The target is a DUF2190 family protein.

Target sequence: MKNFIQDGKTIEYKVAETAIKSGDVRVIGDVAGVAVTDGAVDETVVLNVTGVYELAKGTGAITQGQKVYAAADGSGIVATAEDNKAVGCAWEAADAGDTTVLVKLNV

Starting nanobody sequence: EVQLVESGGGLVQPGGSLTLSCAASGFTFSDYTMAWYRQAPGKKRELVAYIFPNDFIGYMKSVKGRFTISRDNAKNSVYLQMNSLRAEDTAVYYCAAREMGYRGHYWGQGTLVTVSS

In silico complex, binder last:
């Protein structure tokens, strides 16, 4: 197939502003990624852009299938759009008292 | 056997400060998310603050800026520095531990914090 490039499961990302740790979320335009490795600023790392990930949850309960966002202030995954960047949908419900939420990326 | 032992609770006046401590044993402390929950009379237990193995920290809105969670992996301990205490902070505070990927929590027995004039 002449126009196939790759499966689209990963993207390369040049680390900007602050260092990244494995498991961190970064958003590139409309694409959310989870870092595979640590990286210093200006290093290129690989982000996973498919799959379900256990990510830090911000405040509030989240229902299964609800659209979720990376809070702009870095406080975790939230269900409020506001100025936050979309990352996907909740794979399961998460109670207000939960510290994490399962997120299916880029759906 | 997993054990979580809270200490540092007590009676304090509004605007005062307390430091809660939780000593942990029976698991690889540095691999666990440590958290503080609280339960006021007649209310359900609520998450107050947590700290991940990678030092990511979260707070409930009403305590952000007043409380500080920290951990010392060498001492297998997690702390909650509580400043600018208010009457609504009165509760039993529980230390909790959770491993990433697992749903269960280990719980301490709790320490009472009373904020009263």
């Amino acid at each position: 197939m002449k126009n196939f490039i790759q499966d689209g499961k990963t993207i390369e990302y040049k680390v900007a502003e602050t260092a990244i740790k494995s498991g961190d979320v970064r958003v590139i335009g409309d694409v959310a990624g989870v870092a595979v490795t640590d990286g210093a600023v200006d290093e290129t790392v690989v982000l996973n852009v498919t799959g379900v990930y256990e990510l830090a949850k911000g405040t509030g309960a989240i229902t299964q299938g609800q659209k979720v966002y990376a809070a702009a202030d870095g406080s975790g995954i939230v269900a409020t759009a506001e100025d936050n960047k979309a990352v996907g949908c909740a794979w399961e419900a998460a109670d207000a008292g939960d510290t994490t939420v399962l997120v299916k990326l880029n759906v | 056997e997993v054990q979580l032992v809270e200490s540092g609770g007590g009676l304090v006046q509004p605007g005062g400060s307390l430091t809660l401590s939780c000593a942990a044993s029976g698991f690889t402390f540095s691999d666990y998310t440590m958290a503080w929950y609280r339960q006021a009379p007649g209310k359900k237990r609520e998450l107050v603050a947590y700290i991940f193995p990678n030092d990511f920290i979260g707070y409930m809105k009403s305590v952000k800026g007043r409380f500080t969670i920290s951990r010392d992996n060498a001492k297998n301990s997690v702390y909650l520095q509580m400043n600018s205490l208010r009457a609504e902070d009165t509760a039993v505070y529980y230390c909790a531990a959770r491993e990433m990927g697992y749903r269960g929590h280990y719980w301490g027995q709790g320490t009472l914090v009373t904020v009263s004039s």

All structures and binding effects described here are computational predictions, not laboratory measurements.

## Variant 1: T33->Q and M100->H

Comparing T33->Q plus M100->H with the parent sequence (the best design so far, here the starting nanobody), the advantage in predicted binding goes to the parent. There, binder T33 in CDR1 grazes target T99, and binder M100 in CDR3 rests against target E54 and T100. The variant has no reliable placement on the target, so its contacts are unknown, and neither replacement can be blamed alone.

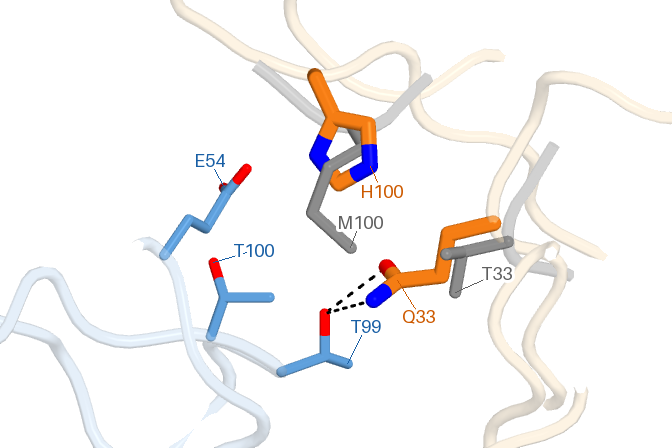
T33->Q and M100->H beside target E54, T99 and T100, with old side chains in gray, new ones in orange and target residues in blue. Dashes in these pictures mark polar contacts in a single prediction; the description keeps to bonds found in a majority of the models.

## Variant 2: M100->N

The binder is changed by M100->N, and predicted binding is impaired. No well-defined complex emerges. Asparagine is shorter and more polar than methionine, and probably cannot reproduce its fit against target E54 and T100.

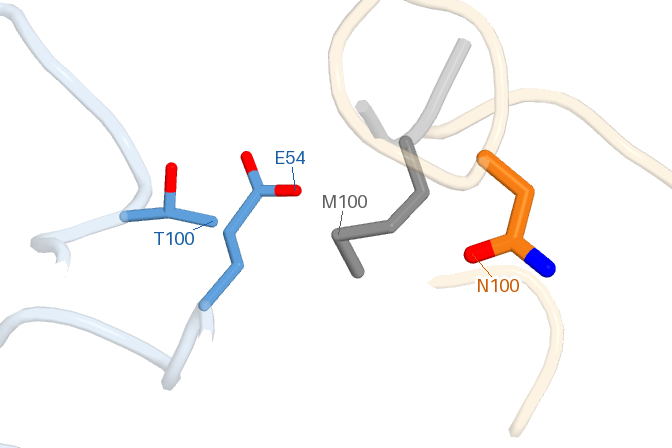
M100->N overlaid on the parent's pose, with target E54 and T100.

## Variant 3: Y50->S and F56->V

In the variant with Y50->S and F56->V, modelled binding is weaker than in the parent sequence. In the parent's CDR2, Y50 hydrogen-bonds to the backbone of target K57 and lies against target T99, while F56 covers target A56. The variant's binding mode is unresolved. Loss of aromatic surface is a plausible cause, although the replacements cannot be separated here.

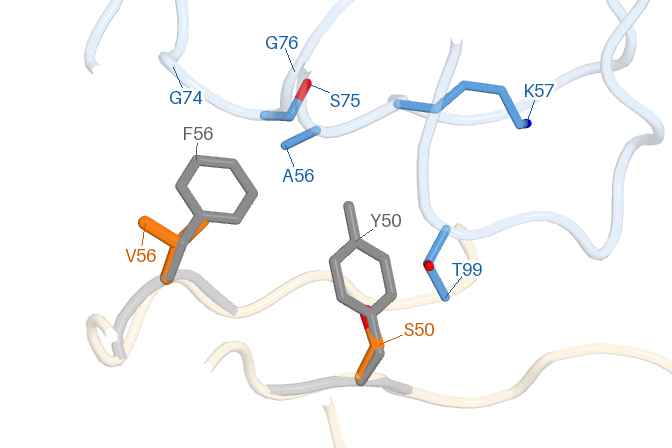
Y50->S and F56->V overlaid on the parent's pose, with target A56, K57, G74, S75, G76 and T99.

## Variant 4: R103->K

Between R103->K and the parent sequence, the predicted binding advantage goes to the variant. Arginine and lysine at this CDR3 position both form a salt bridge with target E92, so the contacts do not explain the gain. K103 is carried forward in the new parent sequence.

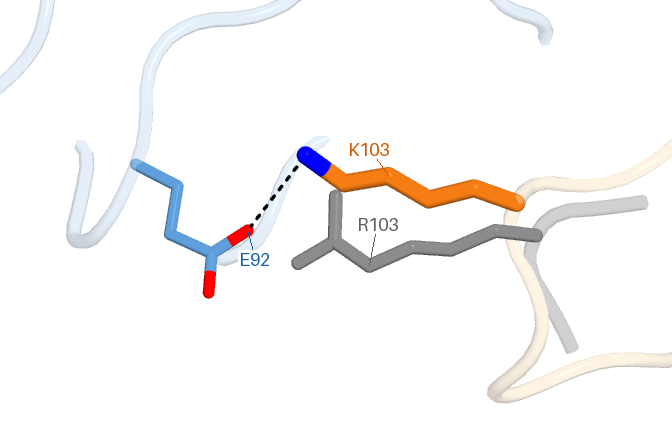
R103->K beside target E92.

## Variant 5: Y50->Q

The binder receives Y50->Q, and a large impairment of predicted binding follows. The variant cannot be positioned with any certainty. Glutamine can form hydrogen bonds, but presumably lacks the reach and flat ring that let tyrosine engage the backbone of target K57 while leaning on target T99.

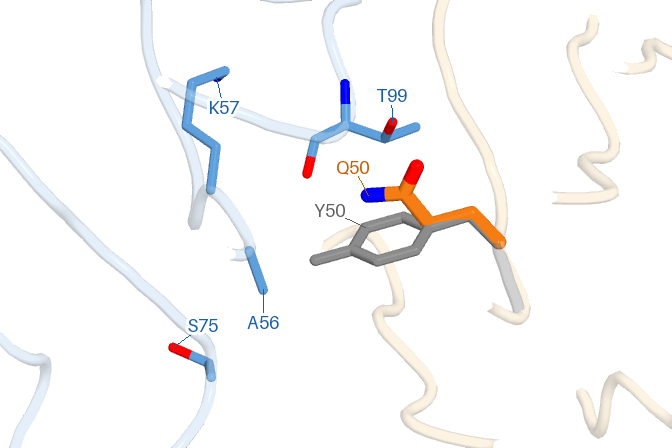
Y50->Q overlaid on the parent's pose, with target A56, K57, S75 and T99.

## Variant 6: M100->K and K103->R

With M100->K and K103->R, binding is expected to be far weaker than in the parent sequence. The parent's M100 contacts target E54 and T100, and its K103 pairs with target E92, whereas the variant has no dependable pose. Restoring arginine undoes the earlier gain. Lysine at binder position 100 may add a penalty by putting a charge where a nonpolar group sat, despite the nearby target glutamate.

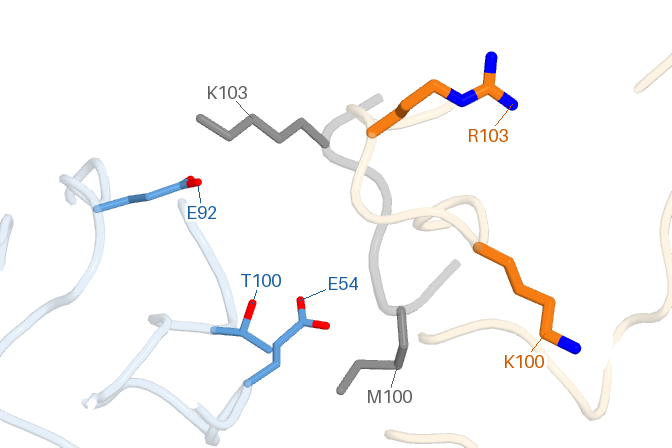
M100->K and K103->R overlaid on the parent's pose, with target E54, E92 and T100.

## Variant 7: Y50->P

Setting Y50->P against the parent sequence gives the parent a large advantage in predicted binding. No clear bound arrangement is found. Proline has neither the hydroxyl nor the aromatic ring that tyrosine offers to target K57 and T99, and it may also distort the binder's strand.

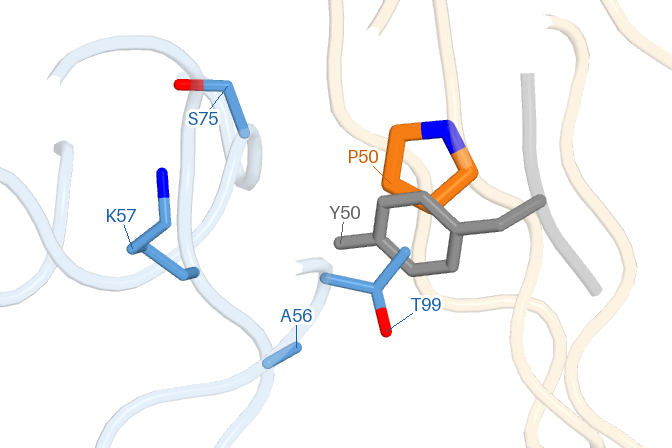
Y50->P beside target A56, K57, S75 and T99.

## Variant 8: R98->Y

The binder is altered by R98->Y, and computed binding falls sharply. The parent's R98, in CDR3, forms a salt bridge with target E54. Tyrosine is neutral and cannot supply that pairing, which may be why the variant's orientation on the target is uncertain.

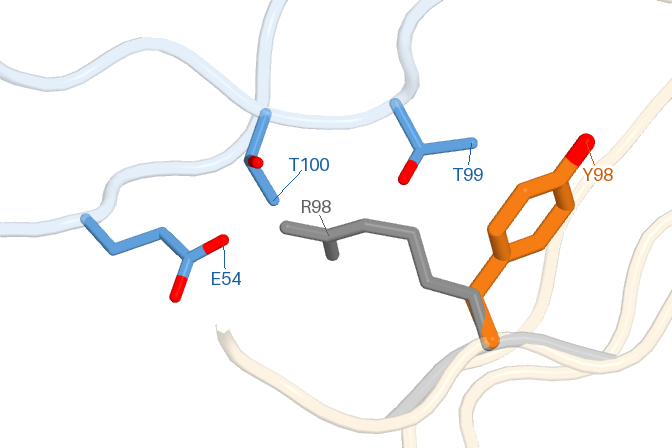
R98->Y overlaid on the parent's pose, with target E54, T99 and T100.

## Variant 9: D55->E

In the D55->E variant, predicted binding is about as strong as in the parent sequence. Binder D55, in CDR2, only brushes target K21, and the longer glutamate makes no persistent target contact. Keeping the charge at a scarcely engaged position appears to change little. The parent, with D55, is retained.

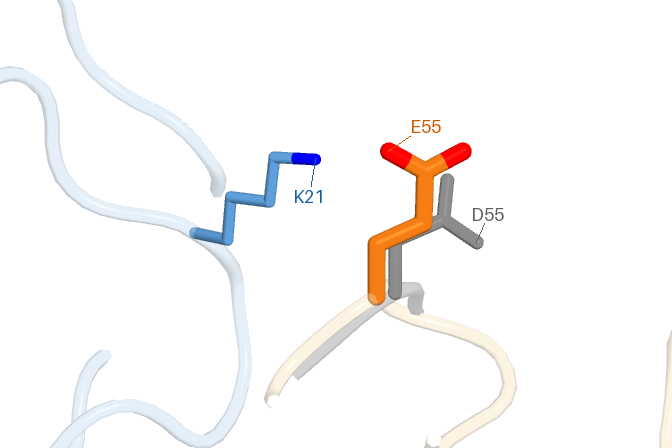
D55->E beside target K21.

## Variant 10: F52->L

For F52->L versus the parent sequence, predicted binding strongly favors the variant. The phenylalanine in CDR2 contacts target A56, T99 and T100, while leucine keeps only A56 and T100. Elsewhere, binder T33 now rests on target T99, binder D55 forms a salt bridge with target K21, and binder R98 gains a hydrogen bond to target T100.

The smaller hydrophobic side chain may let neighboring residues settle closer to the target, so that a contact given up locally is repaid across the interface. L52 joins K103 in the parent sequence.

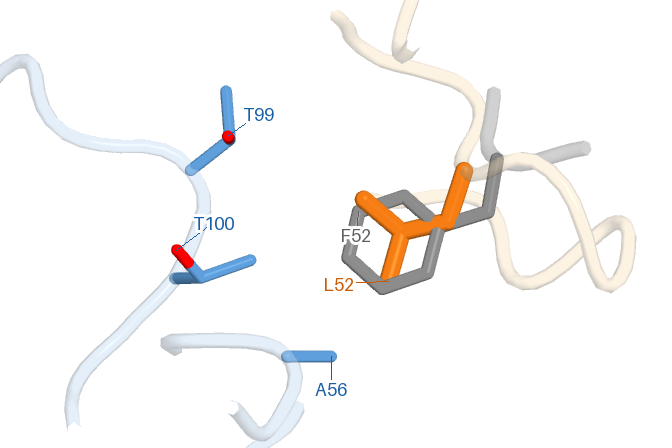
F52->L beside target A56, T99 and T100.

## Variant 11: R98->T

The binder is changed by R98->T, and predicted binding is severely impaired. The parent's arginine now engages both target E54 and target T100, whereas the variant yields no trustworthy complex. A small polar residue thus fares poorly, as a large aromatic one does, suggesting that this position needs positive charge and reach.

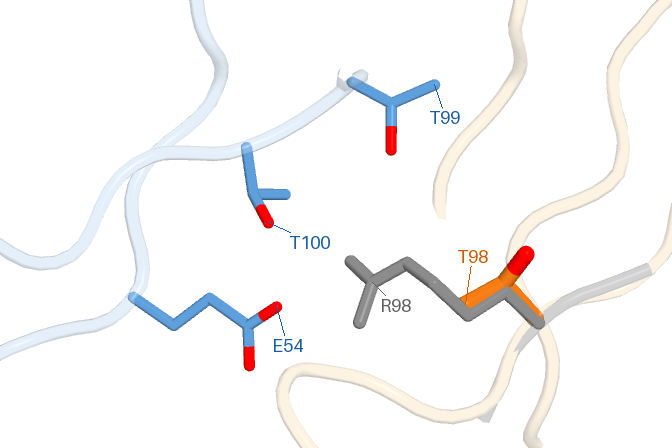
R98->T overlaid on the parent's pose, with target E54, T99 and T100.

## Variant 12: Y50->L

In the Y50->L variant, the modelled association is much weaker than in the parent sequence. Its bound geometry is undetermined. Leucine could offer nonpolar surface to target T99, but its side chain cannot hydrogen-bond to the backbone of target K57. Hydrophobicity alone seems insufficient here.

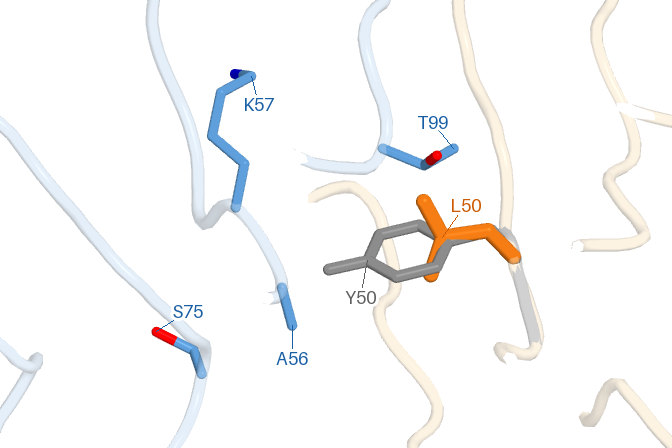
Y50->L overlaid on the parent's pose, with target A56, K57, S75 and T99.

## Variant 13: Y50->Q

When Y50->Q is compared with the parent sequence that now carries L52, the parent holds a large advantage in predicted binding. Tyrosine still contacts target K57 and T99, and glutamine again leaves the pose unsettled. The change at binder position 52 does not appear to relax the need for Y50.

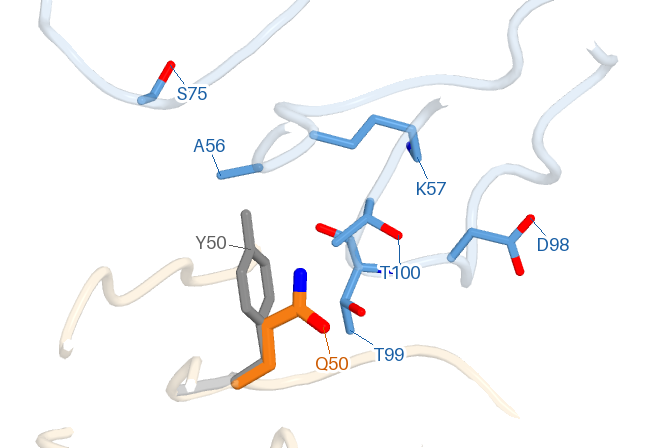
Y50->Q overlaid on the parent's pose, with target A56, K57, S75, D98, T99 and T100.

## Variant 14: N54->Y

The binder receives N54->Y, and predicted binding declines. The parent's N54, in CDR2, lightly touches target K21, S22 and D24, while tyrosine finds no lasting contact. A compact amide probably suits this polar patch better than a bulky ring.

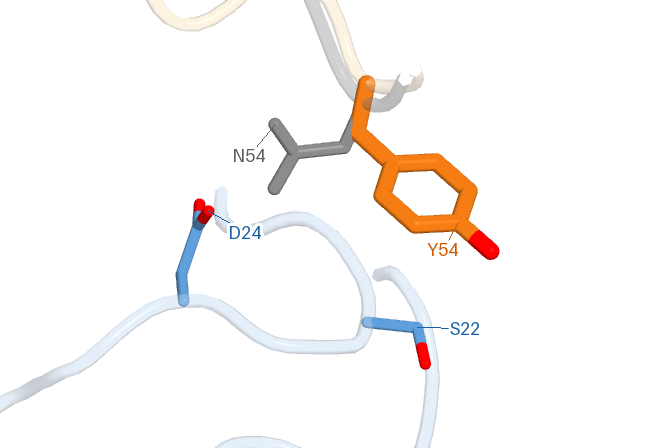
N54->Y beside target S22 and D24.

## Variant 15: T33->I and E99->R

With T33->I and E99->R, binding is predicted to be stronger than in the parent sequence. Isoleucine lies against target T99, as threonine does, and neither residue at binder position 99 contacts the target consistently. Binder R98 gains a hydrogen bond to target T99, while binder L52 and M100 lose contact with target T100.

Isoleucine may fit more snugly, and exchanging a negative charge for a positive one may suit a CDR3 that faces target E54 and E92. Neither effect is isolated, and both replacements are carried forward.

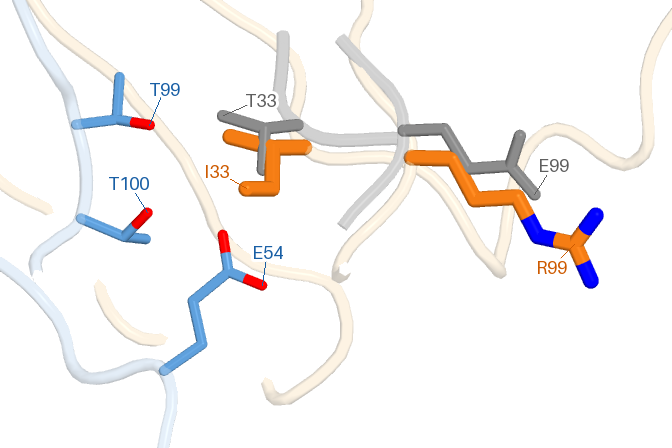
T33->I and E99->R with target E54, T99 and T100.

## Variant 16: D55->W and M100->D

Between D55->W plus M100->D and the parent sequence, computed binding heavily favors the parent. There, binder D55 pairs with target K21 and binder M100 lies against target E54. The variant has no reliable pose. Tryptophan cannot form the salt bridge, and aspartate may repel target E54, so either or both could be responsible.

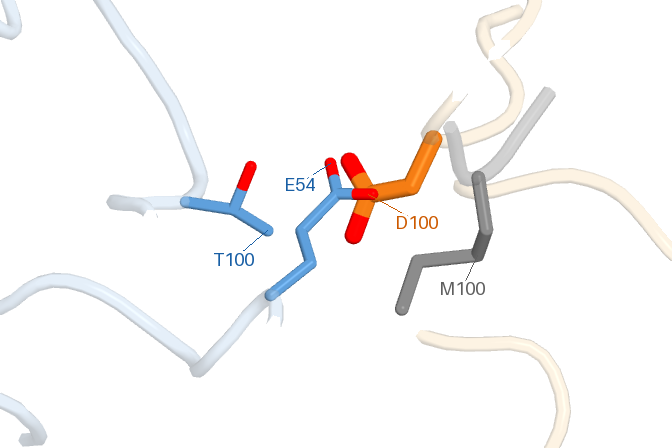
M100->D overlaid on the parent's pose, with target E54 and T100.

## Variant 17: F56->W

The binder is altered by F56->W, and a large loss of predicted binding follows. Phenylalanine contacts target A56 and S75, and tryptophan extends this to target G74 and G76. However, binder N54 loses the hydrogen bonds it makes in the current parent, to target D24 and the backbone of target S22. Binder D55 also loses its salt bridge with target K21. The larger ring seems to gain surface at the cost of displacing its polar neighbors.

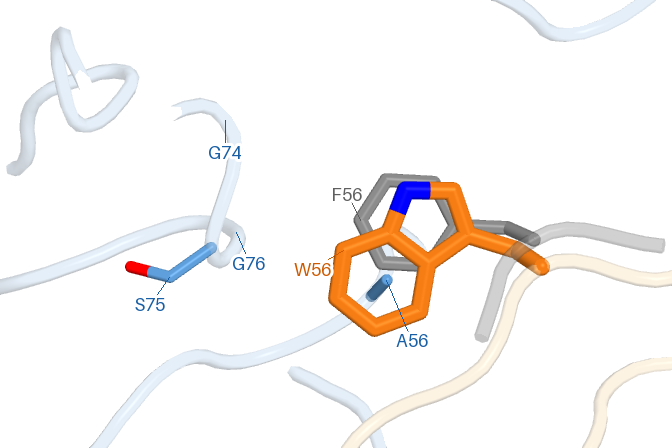
F56->W beside target A56, G74, S75 and G76.

## Variant 18: D55->T and G101->V

In the variant with D55->T and G101->V, modelled binding is far weaker than in the parent sequence. The salt bridge from binder D55 to target K21 gives way to a glancing contact, while valine keeps the backbone hydrogen bond from binder position 101 to target E54. The lost charge pair is a plausible cause, but valine could also strain CDR3 where glycine allows flexibility.

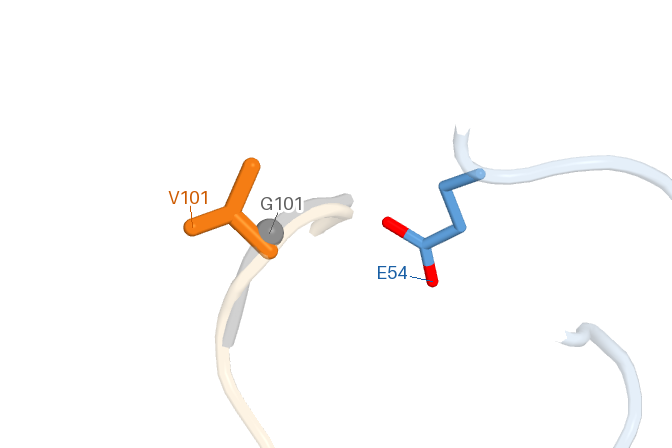
G101->V beside target E54.

## Final design

The best design is variant 15, which carries T33->I, F52->L, E99->R and R103->K. Its modelled interface is well defined, and it is predicted to bind far better than the starting nanobody.

Final sequence: EVQLVESGGGLVQPGGSLTLSCAASGFTFSDYIMAWYRQAPGKKRELVAYILPNDFIGYMKSVKGRFTISRDNAKNSVYLQMNSLRAEDTAVYYCAARRMGYKGHYWGQGTLVTVSS

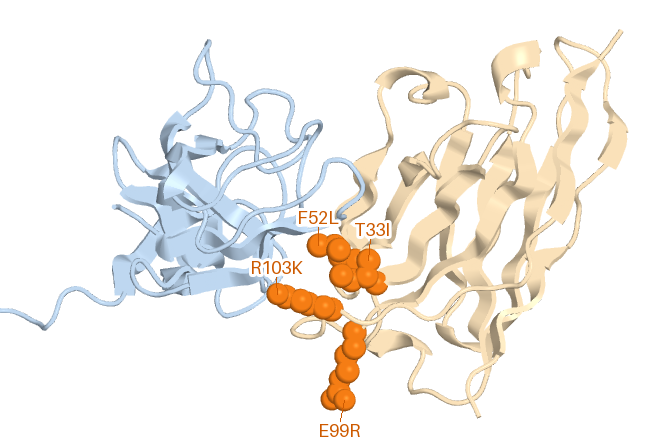
The final complex, with the target in pale blue, the binder in pale orange and side chains that differ from the start as orange spheres.

The predictions favor a binder anchored by Y50 and R98. Tyrosine covers target A56 and T99 while hydrogen-bonding to the backbone of target K57, and arginine pairs with target E54 while hydrogen-bonding to target T99 and T100. Around them, the preferred binder side chains are nonpolar and matched in size to the site: leucine over phenylalanine at 52, phenylalanine over tryptophan at 56, and methionine at 100. Binder I33 and R99 are supported only as a pair.

Elsewhere, the predictions favor complementary polar groups, with binder K103 facing target E92, binder D55 facing target K21, and binder N54 beside target S22 and D24. The backbone of binder G101 also engages target E54. Framework residues Y37, L47 and K61 together contact target G97, T99 and T59, but their importance is untested. The changes to avoid, by these predictions, are replacing binder Y50, removing the charge at binder position 98, placing polar or charged side chains at 100, and adding bulk at 52, 54 or 56.